The target was a putative ATP/GTP-binding protein from Actinomycetes.

Its sequence: MAQIAIEQMHLSAINIGIAPEPGPDSIGLVGMPVWMWAKNPNAHTVGPITESASAGGITVTATATVLDITWDMGDGTEVVCNTAGTPYKPEFGRKDSPDCGHTYRKSSAGQTDDAYTVTATSSWVITWSGAGQTGTIRLDGLNRSTQIRIGEAQVLVN

The starting minibinder: MKKYEVLIRVEYSEDDTRYYYVEVPNAKNKEEATEKALDILKNLSFKNPEELKIEIVKVKELR

Predicted complex (target, then binder):
């Protein structure tokens, strides 16, 4: 069999960029802006990418690019972002993301590992041509997850 | 002839399930649209389609 053009693309879920950062040394706060983005975006995670496969003198060519990224925030909210998002930098302070963000209203206490599971799922459009035909395929389900902890502000003096 | 969109679920592994919305520009009915969509997807995406869990989820007639 000739190599299959879509398989050769090696399409992948985005690498998750999120602030506050995941991991044991980081905790966000209820009411504070969360920023989401595609970290180190490339042709395999956001496109565009074009591949061809040939067999018996017939060539099939396909081009894929990301349409949007759906963020399941773990608190019952989904956020659909039509961009790769804006990476957070400390100089932005407490601003909301300009294009892809969320604000939690409850702490993550009581969730699995006391953290929200955040899942980014990318949706792709693929156009193809070959053997005198053309067509469009949309691809969904390429996802990656991380966990973030969201705490409540506490009065330091009881 | 009508235009269809066929939603195909493909399980590559326990943690890798993908959903393909395959556009079929001309088919007589949903059964033909399904056959055409599977043929398109198998020719574009899979080396060994018999080793994958493939499910037709929905067949939708388009305008």

All the structures and binding effects here came from computation, and none was measured.

The first step made three changes to the binder: Y20F, N43G and F46H. Tyr20, on strand 2, lay against the target's Ile137 and Leu139. Asn43, on helix 1, grazed target Ile4, while Phe46, in a loop, grazed Ile4 and Glu7. The prediction hardly moved, so the starting design stayed. Phe20 kept the same partners, Gly43 made only faint contact, and His46 met target Ala5 and hydrogen-bonded to Gln8, with no net benefit.

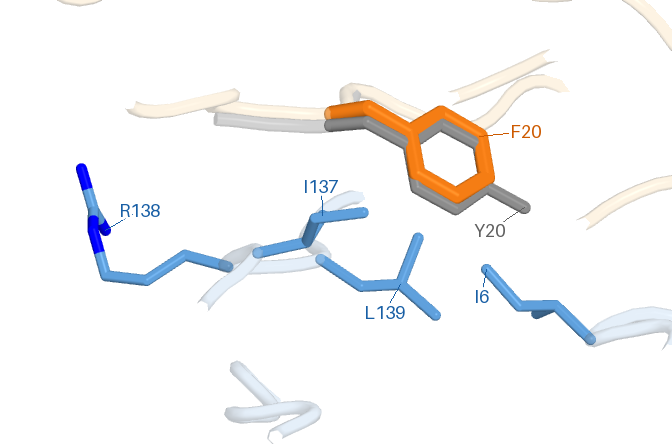
Y20F beside target Ile137 and Leu139, with the old side chain gray, the new one orange and target residues blue. In every panel, a dashed line is a polar contact in that particular model; only those that persist from model to model count as bonds in the text.

Next came F46V alone, replacing the loop phenylalanine that brushed target Ile4 and Glu7. It ranked about level with the start and was not kept. Valine brushed the same residues, suggesting that the ring had contributed little.

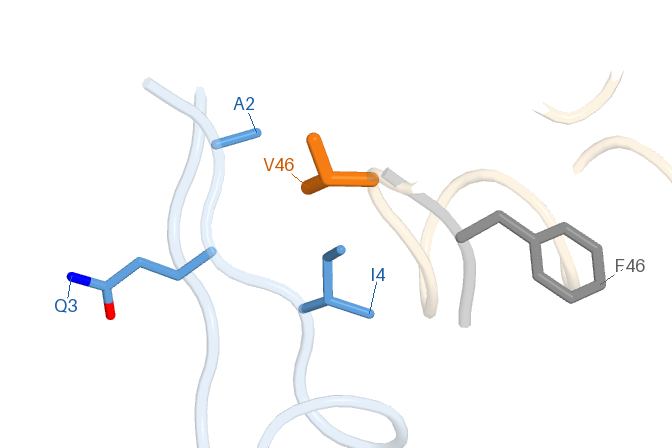
F46V near target Ala2, Gln3 and Ile4, with the old binder laid onto the new pose.

On strand 2, R18Q replaced an arginine that rested against the target's Leu139 and Leu142. The predicted loss was large. This binder could not be placed reliably on the target, so there were no new contacts to explain the result.

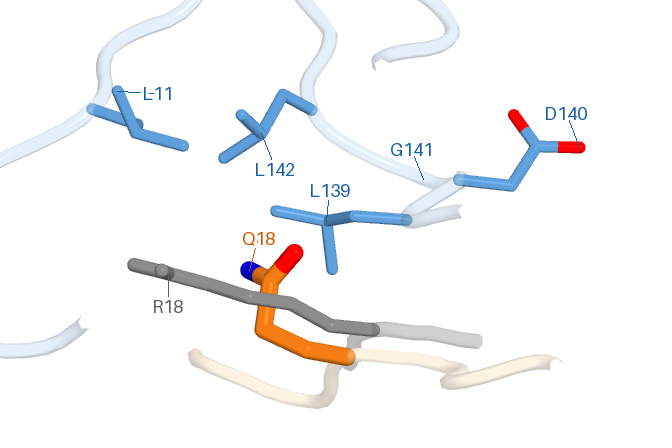
R18Q with target Leu11, Leu139 and Leu142.

R18W put tryptophan in place of that same arginine, beside the same target leucines. It ranked far below the starting design. The ring still reached Leu139 and Leu142, but binder Leu44 lost touch with target Val60. Arginine's long, flexible chain may have fitted here in a way that neither a shorter amide nor a rigid ring could.

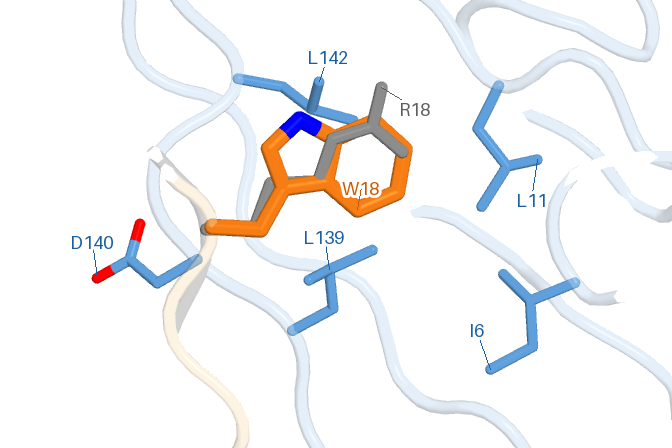
R18W with target Leu139, Asp140 and Leu142.

On helix 1, L44E put a charge where leucine had nestled among target Ile6, Val60 and Trp128, its backbone hydrogen-bonded to that of Ile6. Predicted affinity was essentially unchanged, and leucine stayed. Glu44 only skimmed target Met1, Ile4 and Ala55. A different binding arrangement may have compensated, though such faint contacts did not explain the tie.

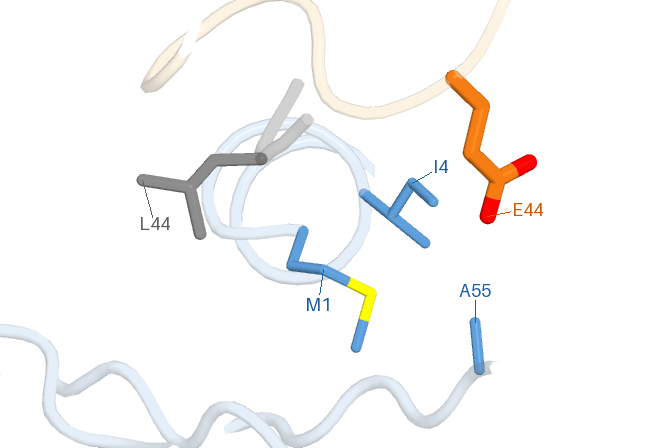
L44E near target Met1, Ile4 and Ala55, with the old binder laid onto the new pose.

L41Y enlarged a helix residue that had only just reached target Ile137. The design came out far behind in the prediction. Tyr41 and binder Tyr12 both hydrogen-bonded to target Glu7, but binder Tyr19 lost its packing against target Asp140, and Leu44 left target Val60. The larger ring probably shifted the interface at a cost that the new bonds did not repay.

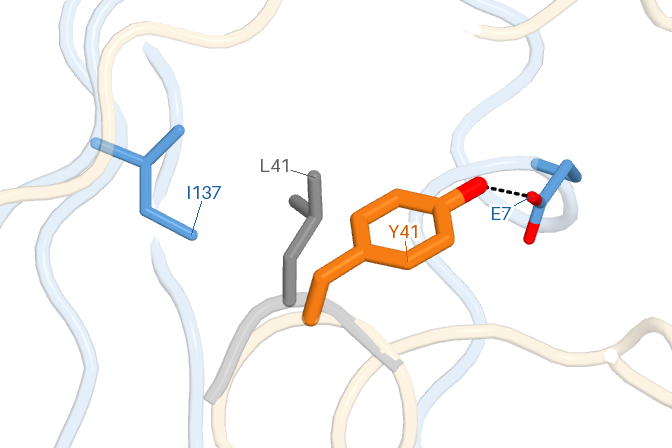
L41Y with target Glu7 and Ile137.

Y20F then returned alone, removing the hydroxyl from the ring that covered target Ile137 and Leu139. The ranking was about the same, and the change was set aside. Phenylalanine covered both residues, although binder Lys47 slipped off target Glu7. The hydroxyl seemed dispensable on this hydrophobic patch.

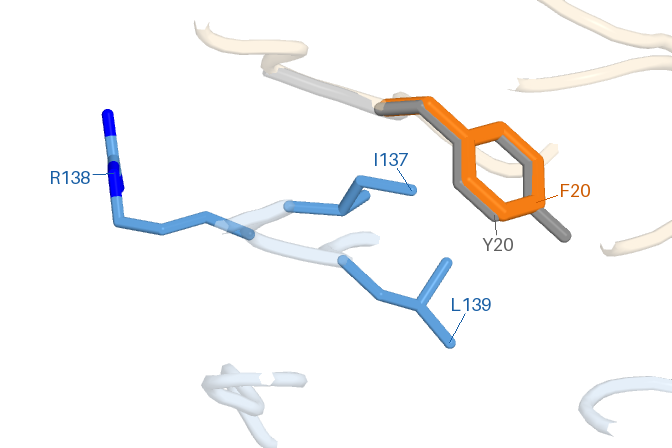
Y20F with target Ile137, Arg138 and Leu139.

K47A shortened the loop lysine that leaned on target Glu7. This was a predicted gain, and it became the best design so far. Ala47 hydrogen-bonded to Glu7 through its backbone, and binder Leu44 gained a backbone bond with target Ala5. Lysine had formed no salt bridge with Glu7, and trimming it perhaps let the main chains settle together.

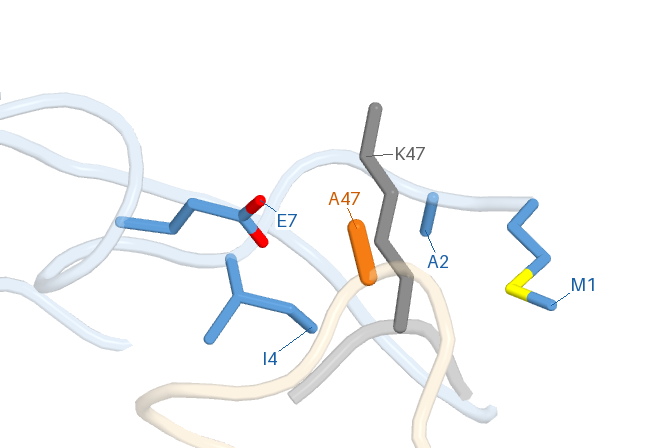
K47A with target Ala2, Ile4 and Glu7.

With Ala47 in place, L44V shortened the helix leucine that touched target Ile6, Val60 and Trp128. The result was expected to be a weaker binder and was dropped. Valine held on to Ile6 but lost Val60, Trp128 and the backbone bond with Ala5. In this arrangement, it apparently lacked the reach.

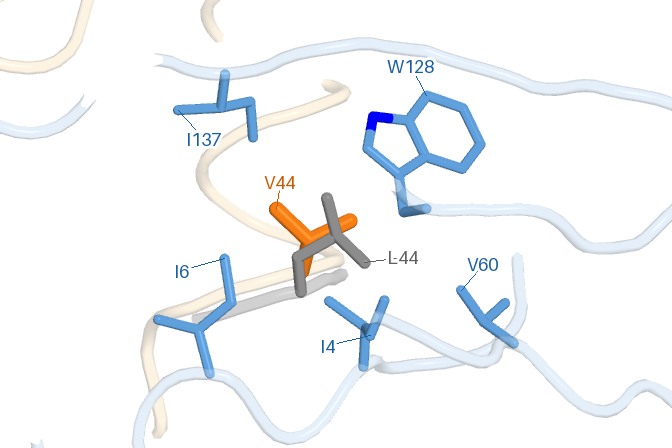
L44V with target Ile6, Val60 and Trp128.

On strand 1, E5F replaced a glutamate that formed a salt bridge with target Arg138. The change was expected to reduce affinity sharply. Phe5 found no lasting contact with the target, so the likely cost was a charge pair given up for nothing in return.

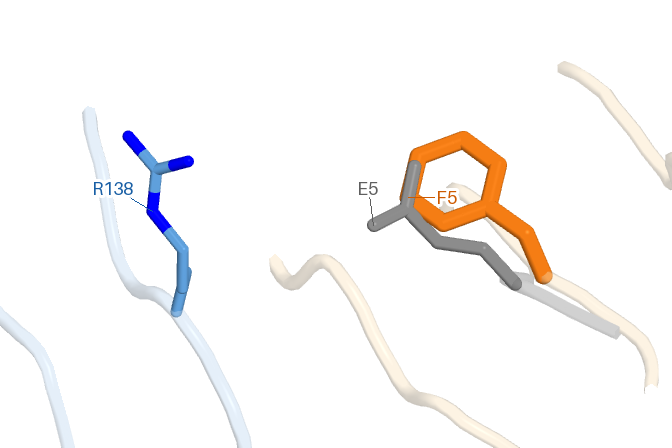
E5F with target Arg138.

Y19K changed a strand 2 tyrosine that lay against target Asp140 and paired with it backbone to backbone. It ranked higher, and Lys19 joined Ala47 in the best design so far. The contacts stayed the same. A positive charge near the aspartate plausibly helped, although no salt bridge appeared.

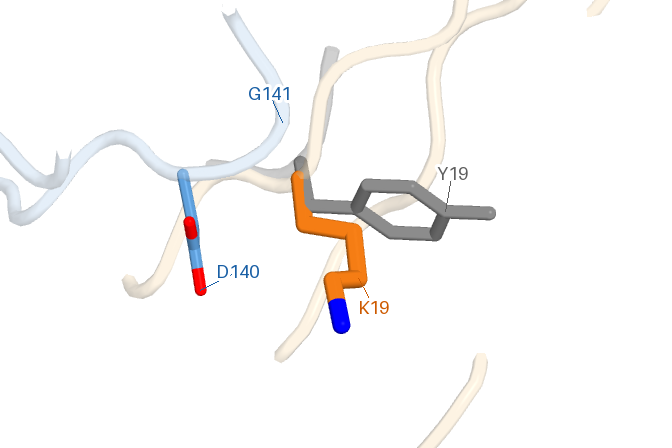
Y19K with target Asp140 and Gly141.

The next step combined Y21R, L41F and F46W. Tyr21, on strand 2, lay along target Arg138 and bonded to its backbone, while Leu41 grazed target Ile137, and Phe46 target Ala2, Ile4 and Glu7. The trio ranked lower and was discarded. Arg21 made a salt bridge with target Asp140 but sat close to the like charge of Arg138. Phe41 brushed target Ile6 and Glu7, Trp46 leaned on Glu7, and binder Leu44 lost target Ala5 and Val60. Repulsion or added bulk could have been responsible, but no single change could be blamed.

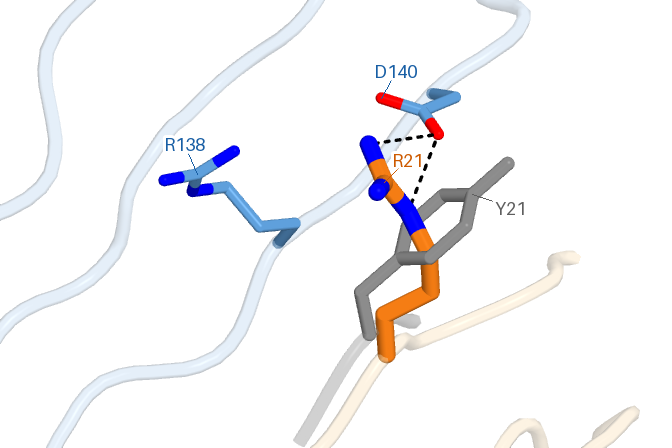
Y21R with target Arg138 and Asp140.

L44V was tried again, now alongside Lys19, with the leucine still touching target Ile6, Val60 and Trp128. This time the predicted loss was large. Valine again kept only Ile6, while binder Glu23 lost its packing against target Thr136, and binder Asn43 its backbone bond with target Gln3. The disturbance seemed to spread beyond the helix.

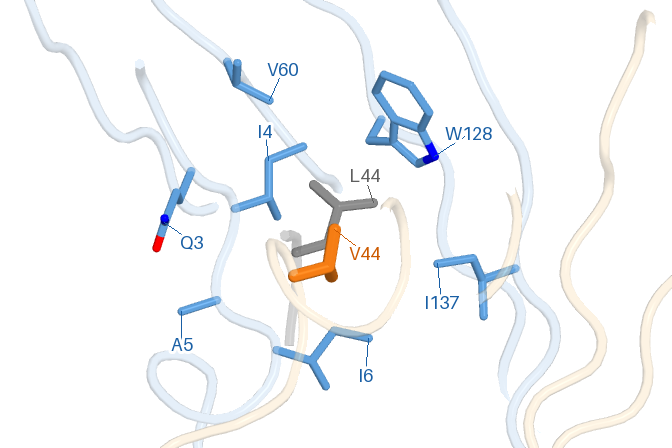
L44V with target Gln3, Ala5, Ile6, Val60 and Trp128.

S45A removed the hydroxyl from a helix serine in light contact with target Ile4, Ile6 and Glu7. It came out ahead in the prediction and was carried forward. Ala45 sat against Ile6, and binder Leu44 added a backbone bond with target Glu7. Alanine's nonpolar methyl probably suited the isoleucine, and its preference for helices may also have helped.

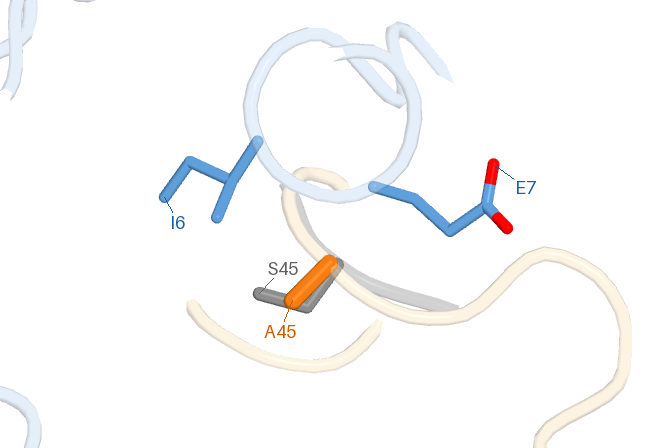
S45A with target Ile6 and Glu7.

On the Ala45 design, L44V replaced a leucine that now bonded to the backbone of target Ala5, Ile6 and Glu7, with its side-chain contacts intact. The variant ranked far lower. Valine reached target Ile6, Trp128 and Ile137 but missed Val60, and kept its backbone bond only with Ile6. Branching next to the main chain may have hindered that pairing.

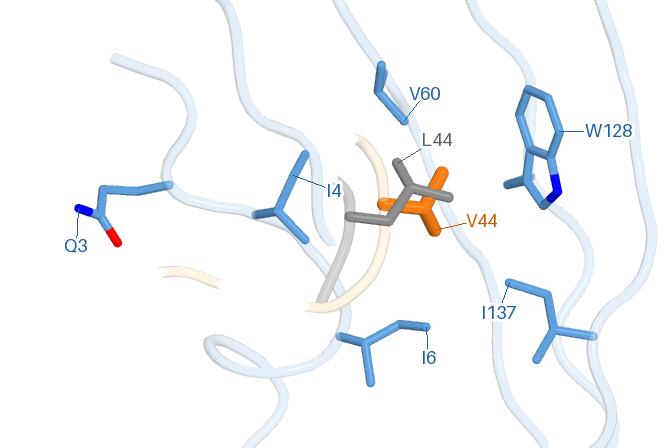
L44V with target Ile6, Val60, Trp128 and Ile137.

K19Y restored tyrosine where lysine paired with the backbone of target Asp140. The reversal was expected to reduce affinity, so lysine stayed. Tyr19 kept the pairing, but the binder's helix lost backbone bonds to target Gln3, Ala5 and Glu7. This fitted a preference for positive charge near Asp140, though the distant losses had no obvious cause.

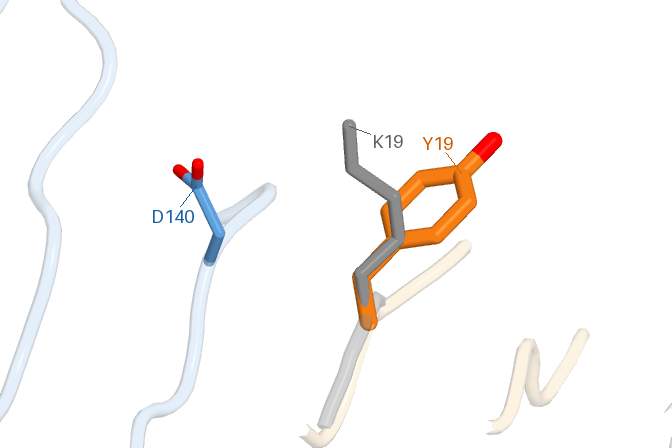
K19Y with target Asp140.

Another step combined L7A, Y20W and P25K. Neither Leu7, on strand 1, nor Pro25, in a loop, had any consistent contact with the target, while Tyr20 covered target Ile137 and Leu139. The combination was expected to be a stronger binder and became the best design so far. Trp20 kept those partners and also reached target Ile6, Lys25 hydrogen-bonded to the side chain and backbone of target Thr134, and binder Glu23 added a bond to the backbone of target Thr136. Ala7 stayed out of contact. Both the broader ring and the new bonds may have helped, but no change was tested alone.

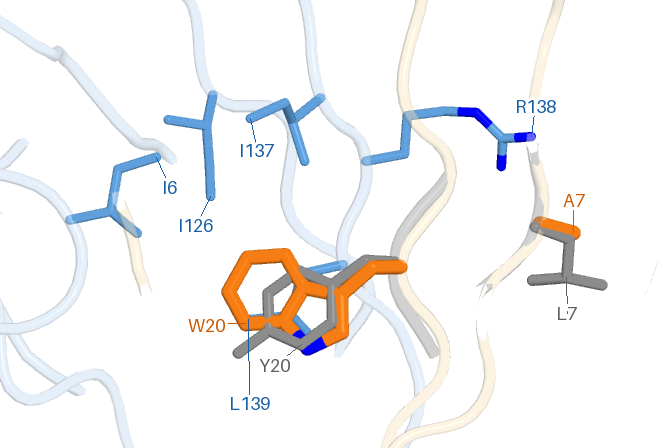
Y20W and L7A with target Ile6, Ile126, Ile137 and Leu139.

From there, L44Y put a ring in place of the leucine lodged among target Ile6, Val60 and Trp128. It came out behind in the prediction and was not kept. Tyrosine still met Val60 and Trp128, but lost the packing against Ile6 and the backbone bond with target Glu7, and binder Glu23 loosened its hold on target Thr136. The ring was probably too bulky to sit as leucine had.

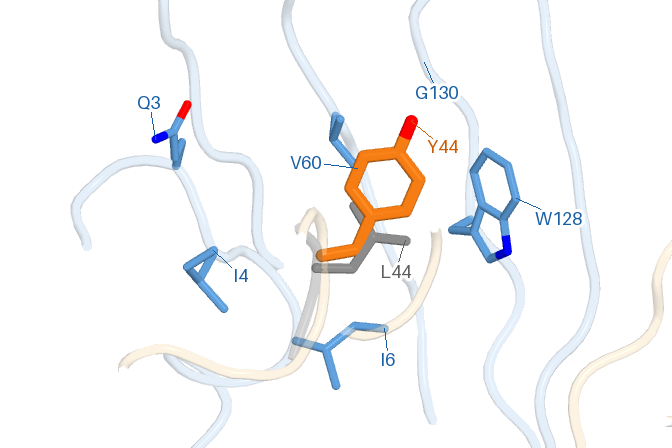
L44Y with target Ile6, Val60 and Trp128.

The best design overall carried L7A, Y19K, Y20W, P25K, S45A and K47A. It ranked far higher than the start, and its interface was predicted with confidence.

Its sequence: MKKYEVAIRVEYSEDDTRKWYVEVKNAKNKEEATEKALDILKNLAFANPEELKIEIVKVKELR

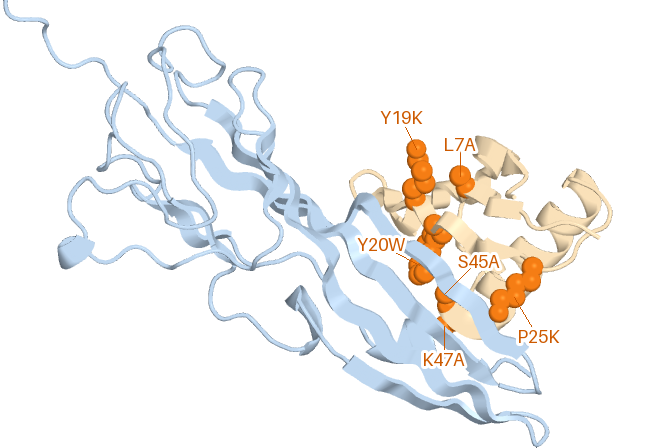
The final complex, with the target pale blue, the binder pale orange and the side chains that differ from the start as orange spheres.

The predictions favored a binder whose strand 2 paired, through the backbone of positions 19, 21 and 23, with target Asp140, Arg138 and Thr136. Around that pairing, they favored Arg18 against target Leu139 and Leu142, Lys19 near target Asp140, and Glu5 opposite target Arg138. An aromatic ring at position 20 covered target Ile137 and Leu139, with tryptophan supported only together with Ala7 and Lys25.

On the binder's helix, they favored Leu44 among target Ile6, Val60 and Trp128, followed by small alanines at positions 45 and 47. They disfavored glutamine or tryptophan at 18, phenylalanine at 5, tyrosine at 41, and valine or tyrosine at 44, although glutamate there tied through different contacts. New hydrogen bonds or salt bridges did not guarantee a predicted gain, and the favored changes largely preserved the packing and backbone pairing already in place.